User: The target is a winged helix-turn-helix domain-containing protein from an unclassified Thermosynechococcus.

Target sequence: MTQNNLKKSRGNLGRLPRGKGTPNREYYRPILRVLARRGGSGRTADVLEEVYEEVQEILTEADLQPVPSGNEPCWRDTARWARDDMVKNGLLKSGSPYGTWEISEKGYQYLQDHDQDQDRV

Starting minibinder sequence: SFEAIFALKRKVIKILGVDYDDYVNVDENYTNPSELEKEALAAVENEDLDKIEAIAKEVASGKGITEEEARRVIHILLKFFFEKGMAYLELQQ

This is the structural model for those sequences.
Amino acid sequence: MTQNNLKKSRGNLGRLPRGKGTPNREYYRPILRVLARRGGSGRTADVLEEVYEEVQEILTEADLQPVPSGNEPCWRDTARWARDDMVKNGLLKSGSPYGTWEISEKGYQYLQDHDQDQDRV
Amino acid sequence: SFEAIFALKRKVIKILGVDYDDYVNVDENYTNPSELEKEALAAVENEDLDKIEAIAKEVASGKGITEEEARRVIHILLKFFFEKGMAYLELQQ
Repeated sequence: MTQNNLKKSRGNLGRLPRGKGTPNREYYRPILRVLARRGGSGRTADVLEEVYEEVQEILTEADLQPVPSGNEPCWRDTARWARDDMVKNGLLKSGSPYGTWEISEKGYQYLQDHDQDQDRV
Repeated sequence: SFEAIFALKRKVIKILGVDYDDYVNVDENYTNPSELEKEALAAVENEDLDKIEAIAKEVASGKGITEEEARRVIHILLKFFFEKGMAYLELQQ
């Protein structure tokens, strides 16, 4: 699915399929960019607010639906659990204070490697 | 049922007193699970909702549970609820 199709679908039909949400890994670079901009760390709610600004153009209708158990959007829950993946693979530090996300040295390197392309494809 | 699972999620978060946004600092590299962690893993695998609730109450009591063990158990429970939310949404396609 191309990003252009998602954007066009969001703007016009109101009855977009409940299809797939944005995969966890699509949040990696947005999370790393936000954390890097913030000096290496940030509170969960603040980070997620800025991540939204980074990804809103690619979110699908499914991403915008509330999670079944609550009122938060699915993208927000998915992005939070993407952080879990990133700690496991070393892109974010383990052992951070509660509610605080911290970029690791590997995370800075990952961002440098992928931002050499200078796009969001 | 998914309705029961999602109602339990809200109850568990209230029992534990965690801010879901602040939860995420779990060390995923720990490889020696405690007995309570093993019970939590079994309970989520079996979808034993009563046992999941009992485990949440035991964690909230703090008796004989280290802070790190409590975090790992909470992570197990919250991941179960996330995965069920995703499964439910896939069925809505």

All structures and binding effects here are computed predictions, and none is measured.

What does the binder mutation E28Y do?

Model: It brings a large predicted loss. E28, in a binder loop, lies against the target's K88 and near its D84. Tyrosine removes a like-charge pairing with D84, but the mutant has no reliable pose. The acid may be useful beside the lysine.

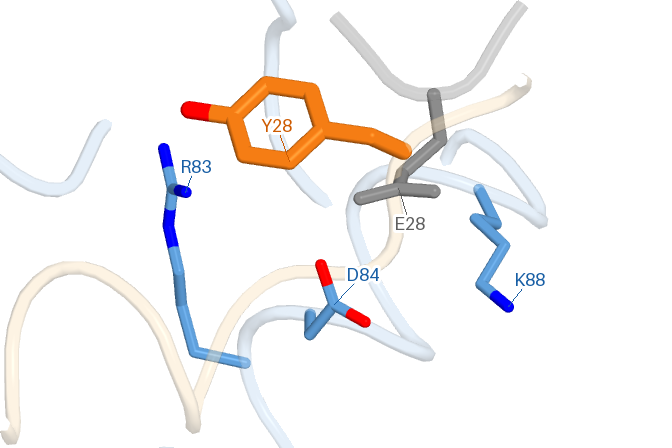
E28Y overlaid on the baseline pose near target R83, D84 and K88, with the old side chain gray, the new one orange and target residues blue. The close-ups each come from a single predicted structure, whose polar contacts are dashed; the text follows the consensus of the predictions, so the two can differ.

User: And E28R?

Model: Predicted affinity decreases sharply, again without a dependable pose. Arginine could in principle pair with the target's D84, but it also brings positive charge toward K88. Both replacements remove the acid and add bulk, and either change could be responsible.

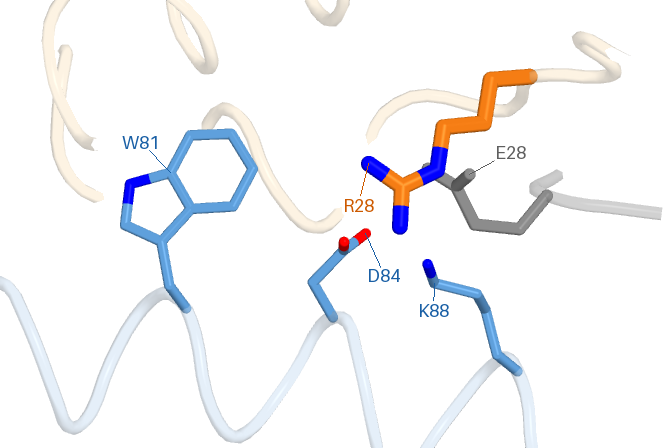
E28R overlaid on the baseline pose near target W81, D84 and K88.

User: What about Y88L, in the binder's fourth helix?

Model: It is computed to be unfavorable. Leucine rests on the target's P68, as tyrosine does, but the binder shifts. Its Y20, V24 and N25 lose hydrogen bonds to the target's W81, R83 and S96, respectively. Tyrosine may help set the angle of the whole binder.

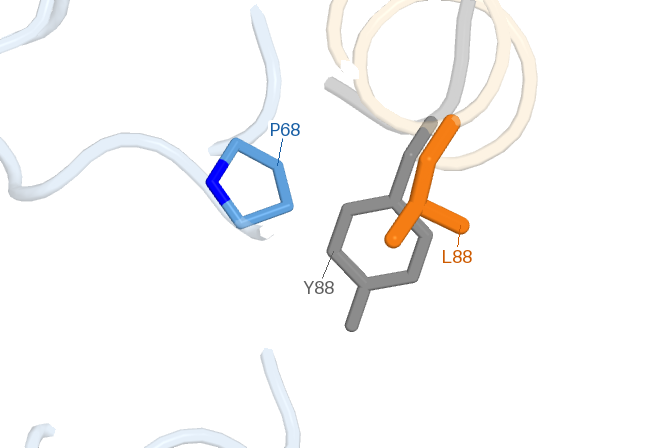
Y88L beside target P68.

User: How does Y88I compare?

Model: It is far inferior to the baseline by the score. Tyrosine's contact with the target's P68 gives way to an uncertain placement. Isoleucine is shorter and branches near the backbone, so it may cover the proline poorly.

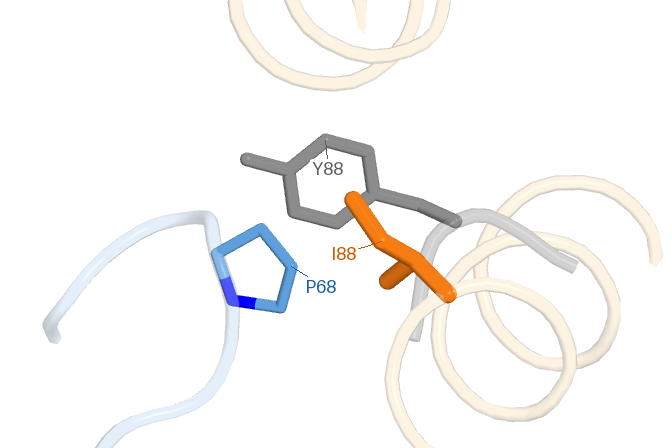
Y88I beside target P68.

User: What happens with Y23R?

Model: This mutation is predicted to be harmful. The binder's loop residue Y23 lies against the target's W81, while the arginine mutant has no trustworthy pose. An aromatic partner may suit the tryptophan better than a flexible, charged one.

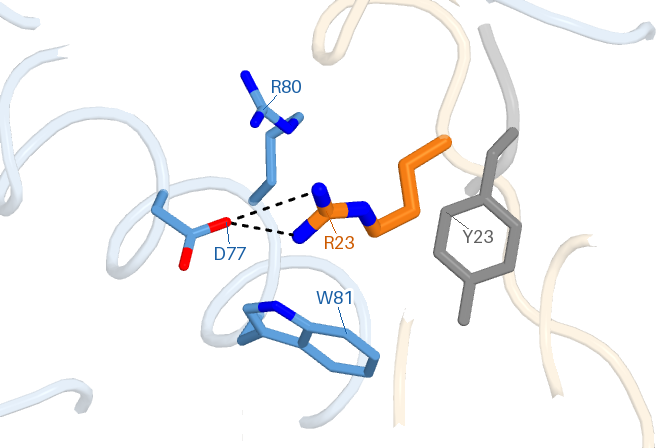
Y23R near target D77, R80 and W81.

User: And K79V?

Model: The predicted loss is large. From the fourth helix, the binder's K79 touches the target's W81 and forms a salt bridge with D84, despite the nearby positive charge of K88. The mutant's placement is unresolved, but valine has neither the reach nor the charge for that bridge.

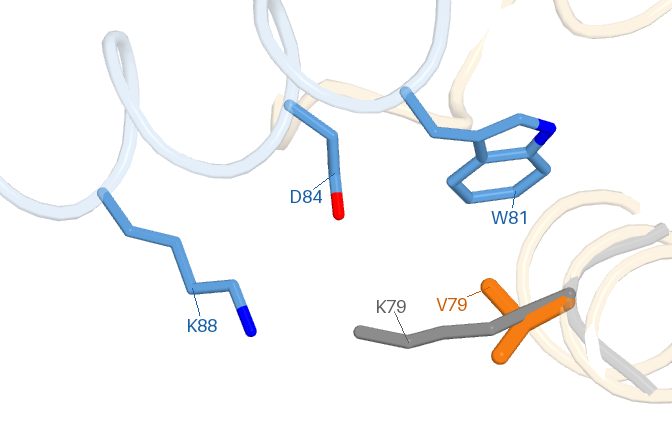
K79V overlaid on the baseline pose near target W81, D84 and K88.

User: What does N25R do?

Model: It is computed to be strongly unfavorable. The binder's loop residue N25 hydrogen-bonds to the target's R83 and to the backbone of S96 and P97. No convincing pose emerges with arginine, which may be too long for this spot and repelled by R83.

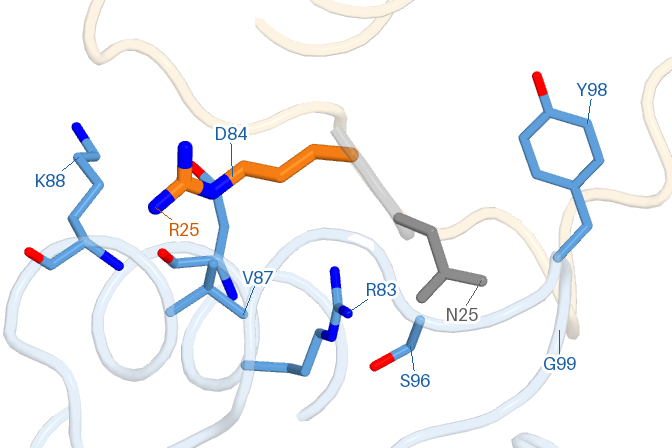
N25R overlaid on the baseline pose near target R83, S96 and Y98.

User: How about D21G?

Model: Predicted affinity decreases steeply. The binder's D21 forms salt bridges with the target's R76 and R80, and its backbone hydrogen-bonds to T44. Glycine cannot make the bridges and may loosen the loop, which could explain why the mutant finds no clear pose.

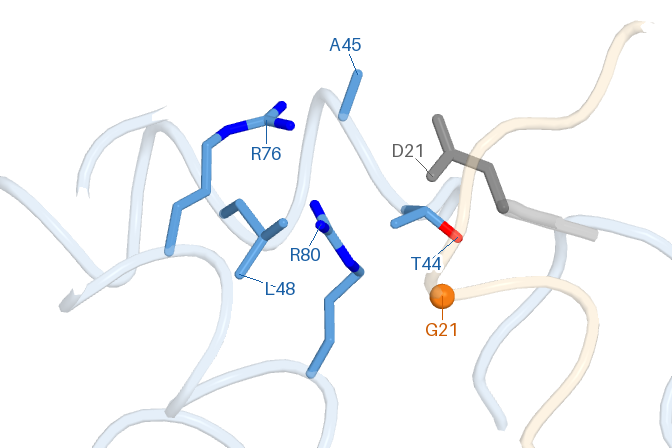
D21G near target T44, R76 and R80.

User: And D27Y?

Model: It is predicted to be very harmful. The binder's D27 only grazes the target's S94, and the mutant cannot be placed with confidence. So faint a contact does not explain the loss.

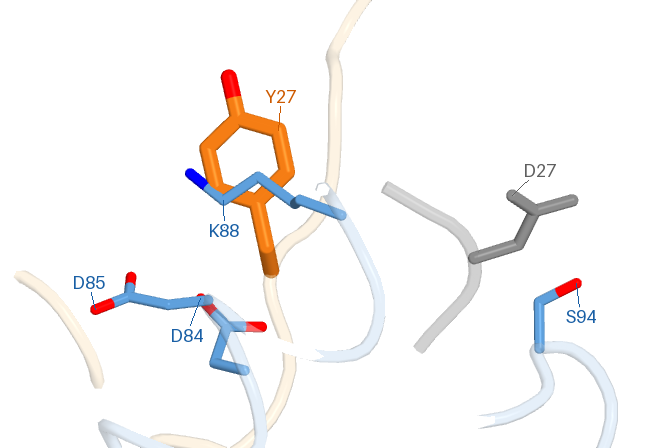
D27Y overlaid on the baseline pose near target D84, K88 and S94.

User: What about K79P?

Model: This is a large predicted loss, with the pose left in doubt. Like valine, proline cannot replace the lysine's salt bridge to the target's D84. It may also distort the binder's fourth helix, which faces the target's W81.

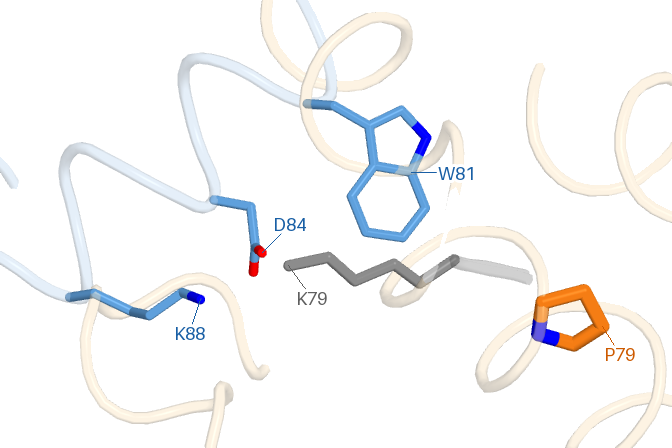
K79P overlaid on the baseline pose near target W81, D84 and K88.

User: How does D22F fare?

Model: By the score, it is far inferior. The binder's loop residue D22 pairs with the target's R43 and makes a backbone hydrogen bond with G99. The mutant has no reliable pose; a bulky, uncharged ring may fit this polar patch badly.

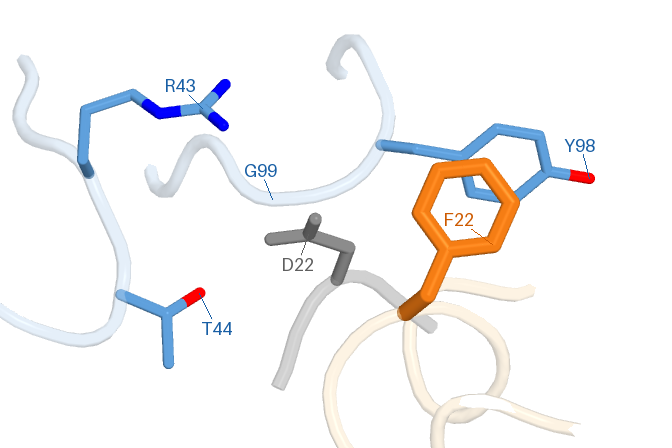
D22F near target R43, T44, Y98 and G99.

User: And F6N, in the first helix?

Model: It is computed to be highly unfavorable. The binder's F6 covers the target's loop at P68 and S69, whereas the mutant's placement is uncertain. Small, polar asparagine probably offers too little nonpolar surface to the proline.

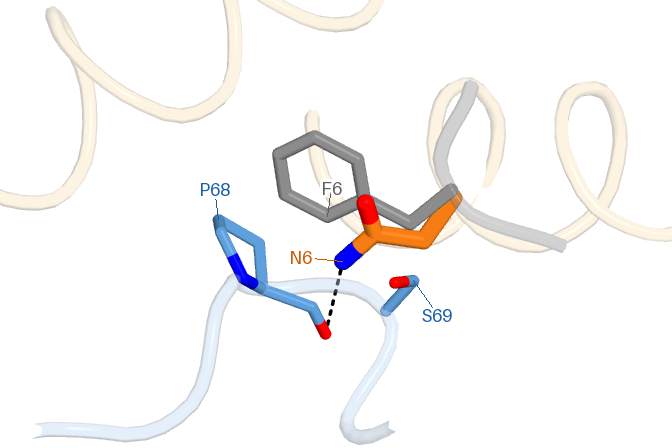
F6N beside target P68 and S69.

User: What does G85D do?

Model: It gives a predicted gain and becomes the new baseline. G85, in the binder's fourth helix, hardly reaches the target's P68. Aspartate fits against V67, P68 and S69 and hydrogen-bonds to both the side chain and backbone of S69. Those contacts apparently outweigh the like charge of the target's nearby D77.

The binder's loop also adjusts. Its D27 gains a salt bridge to the target's R83 and its V26 meets Y98, while its D21 and V24 lose backbone hydrogen bonds.

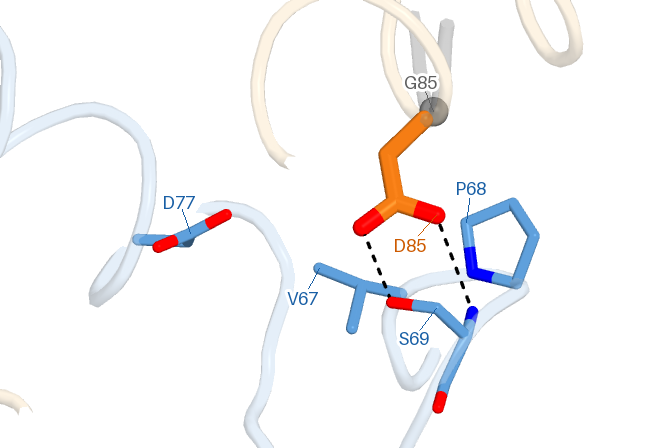
G85D near target V67, P68, S69 and D77.

User: With that baseline, what about N25Q?

Model: It is predicted to be harmless, though no better, so N25 stays. Here asparagine hydrogen-bonds to the target's R83 and the backbone of G99 and T100. Glutamine loses the R83 bond but adds backbone bonds to S96 and P97, while the binder's new V26 and D27 contacts disappear. The changes seem to cancel, suggesting that either neutral amide fits.

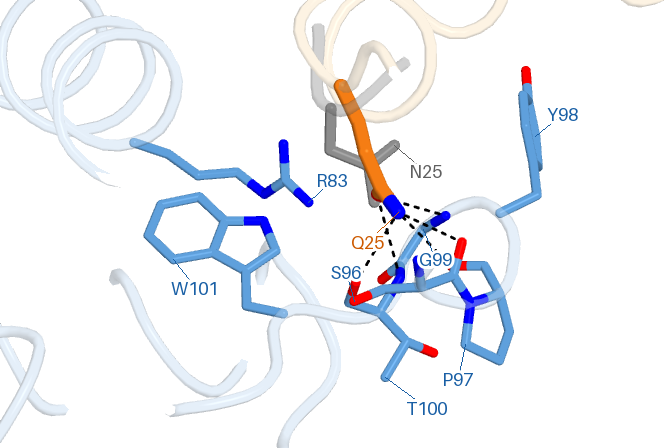
N25Q near target R83 and the stretch from S96 to W101.

User: And Y88F?

Model: Predicted affinity decreases. Phenylalanine keeps the contact with the target's P68, so the contacts do not explain the difference. Since every replacement at this position lacks tyrosine's hydroxyl, that group may matter.

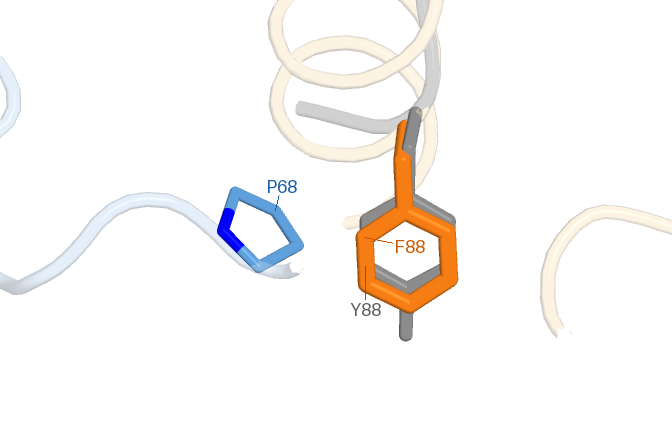
Y88F beside target P68.

User: What happens with D21W?

Model: It is inferior by the score. Tryptophan spreads across the target's T44, L48, E72, R76, D77 and R80, but gives up the salt bridges to R76 and R80. The binder's D22 and D27 lose their salt bridges too. Broader contact apparently cannot replace the charge pairing, which glycine also removes.

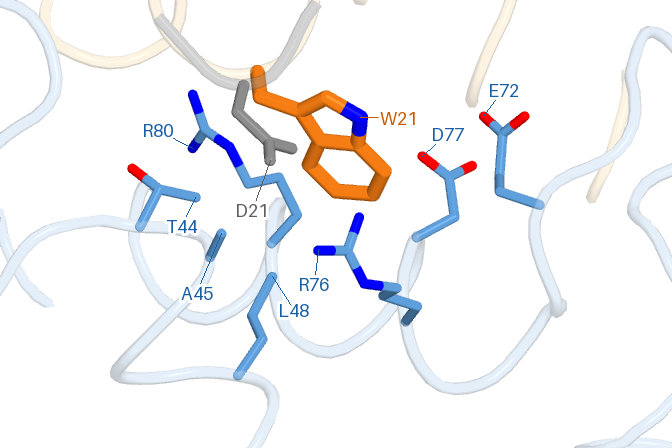
D21W near target T44, L48, E72, R76, D77 and R80.

User: How about Y30F?

Model: Predicted affinity is essentially unchanged, and the baseline keeps Y30. Neither ring makes lasting contact with the target from this loop position. The binder's H75 loses its hydrogen bond to the target's D84, with little apparent cost.

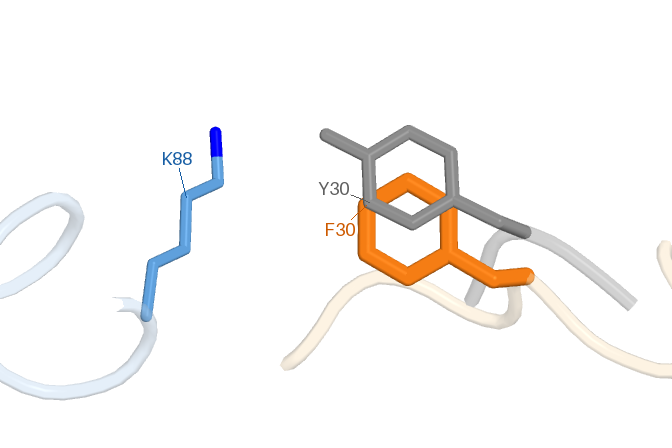
Y30F with target K88.

User: And F6R?

Model: It brings a large predicted loss. Arginine touches the target's S69 and hydrogen-bonds to the P68 backbone, but no longer covers the proline as phenylalanine does. The binder's F2 now meets P68 and S69, while its R10 loses a hydrogen bond to the S69 backbone. Together with F6N, this suggests that the position needs a nonpolar face.

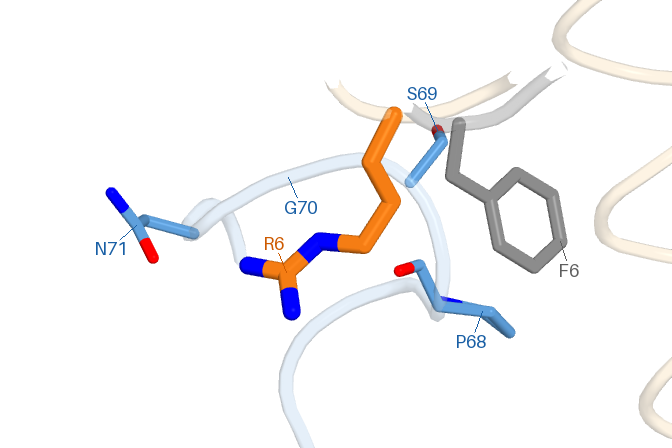
F6R near target P68, S69, G70 and N71.

User: What does Y20E do?

Model: It is predicted to be helpful and is carried forward. In this baseline, the binder's loop residue Y20 simply rests on the target's R80. Glutamate keeps that contact and adds a salt bridge, which probably outweighs the like charge of the target's D77. The binder's D21 regains its backbone hydrogen bond to the target's T44, although its D22 and D27 lose their salt bridges.

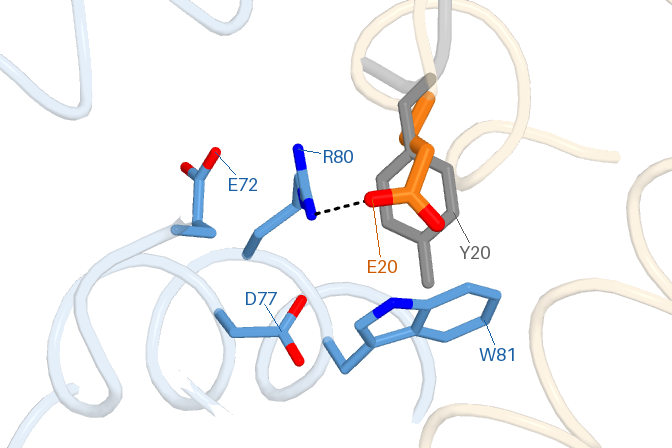
Y20E near target E72, D77, R80 and W81.

User: Which design is best overall?

Model: The one carrying G85D and Y20E. It is far superior to the start by the score, and its interface is predicted with confidence.

Final sequence: SFEAIFALKRKVIKILGVDEDDYVNVDENYTNPSELEKEALAAVENEDLDKIEAIAKEVASGKGITEEEARRVIHILLKFFFEKDMAYLELQQ

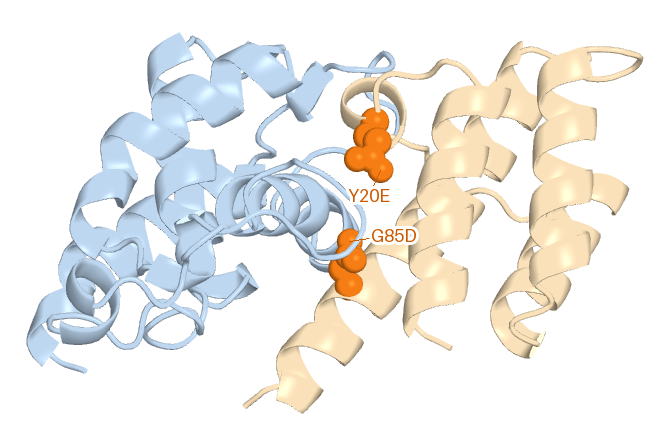
The final complex, with the target pale blue, the binder pale orange and the side chains that differ from the start as orange spheres.

User: What does this target want from a binder?

Model: The predictions favor acids at binder positions 20 and 21, facing the target's R80 and, for D21, R76 as well. At the target's loop from V67 to S69, they favor F6 and Y88 against P68, with D85 hydrogen-bonding to S69.

The target's W81 is surrounded by the binder's V24, H75, L78, K79 and F82. Of these, only K79 is tested, and its long, positive side chain appears to suit the target's D84. Binder position 25 takes a neutral amide that can hydrogen-bond to the target's backbone around P97 and T100.

The predictions also favor keeping the binder's D22, Y23, D27 and E28, although their replacements are tested only in the starting design and the reasons are less certain. They argue against polar replacements for F6, even conservative changes to Y88, arginine at position 25, and giving up the charge of D21 or K79.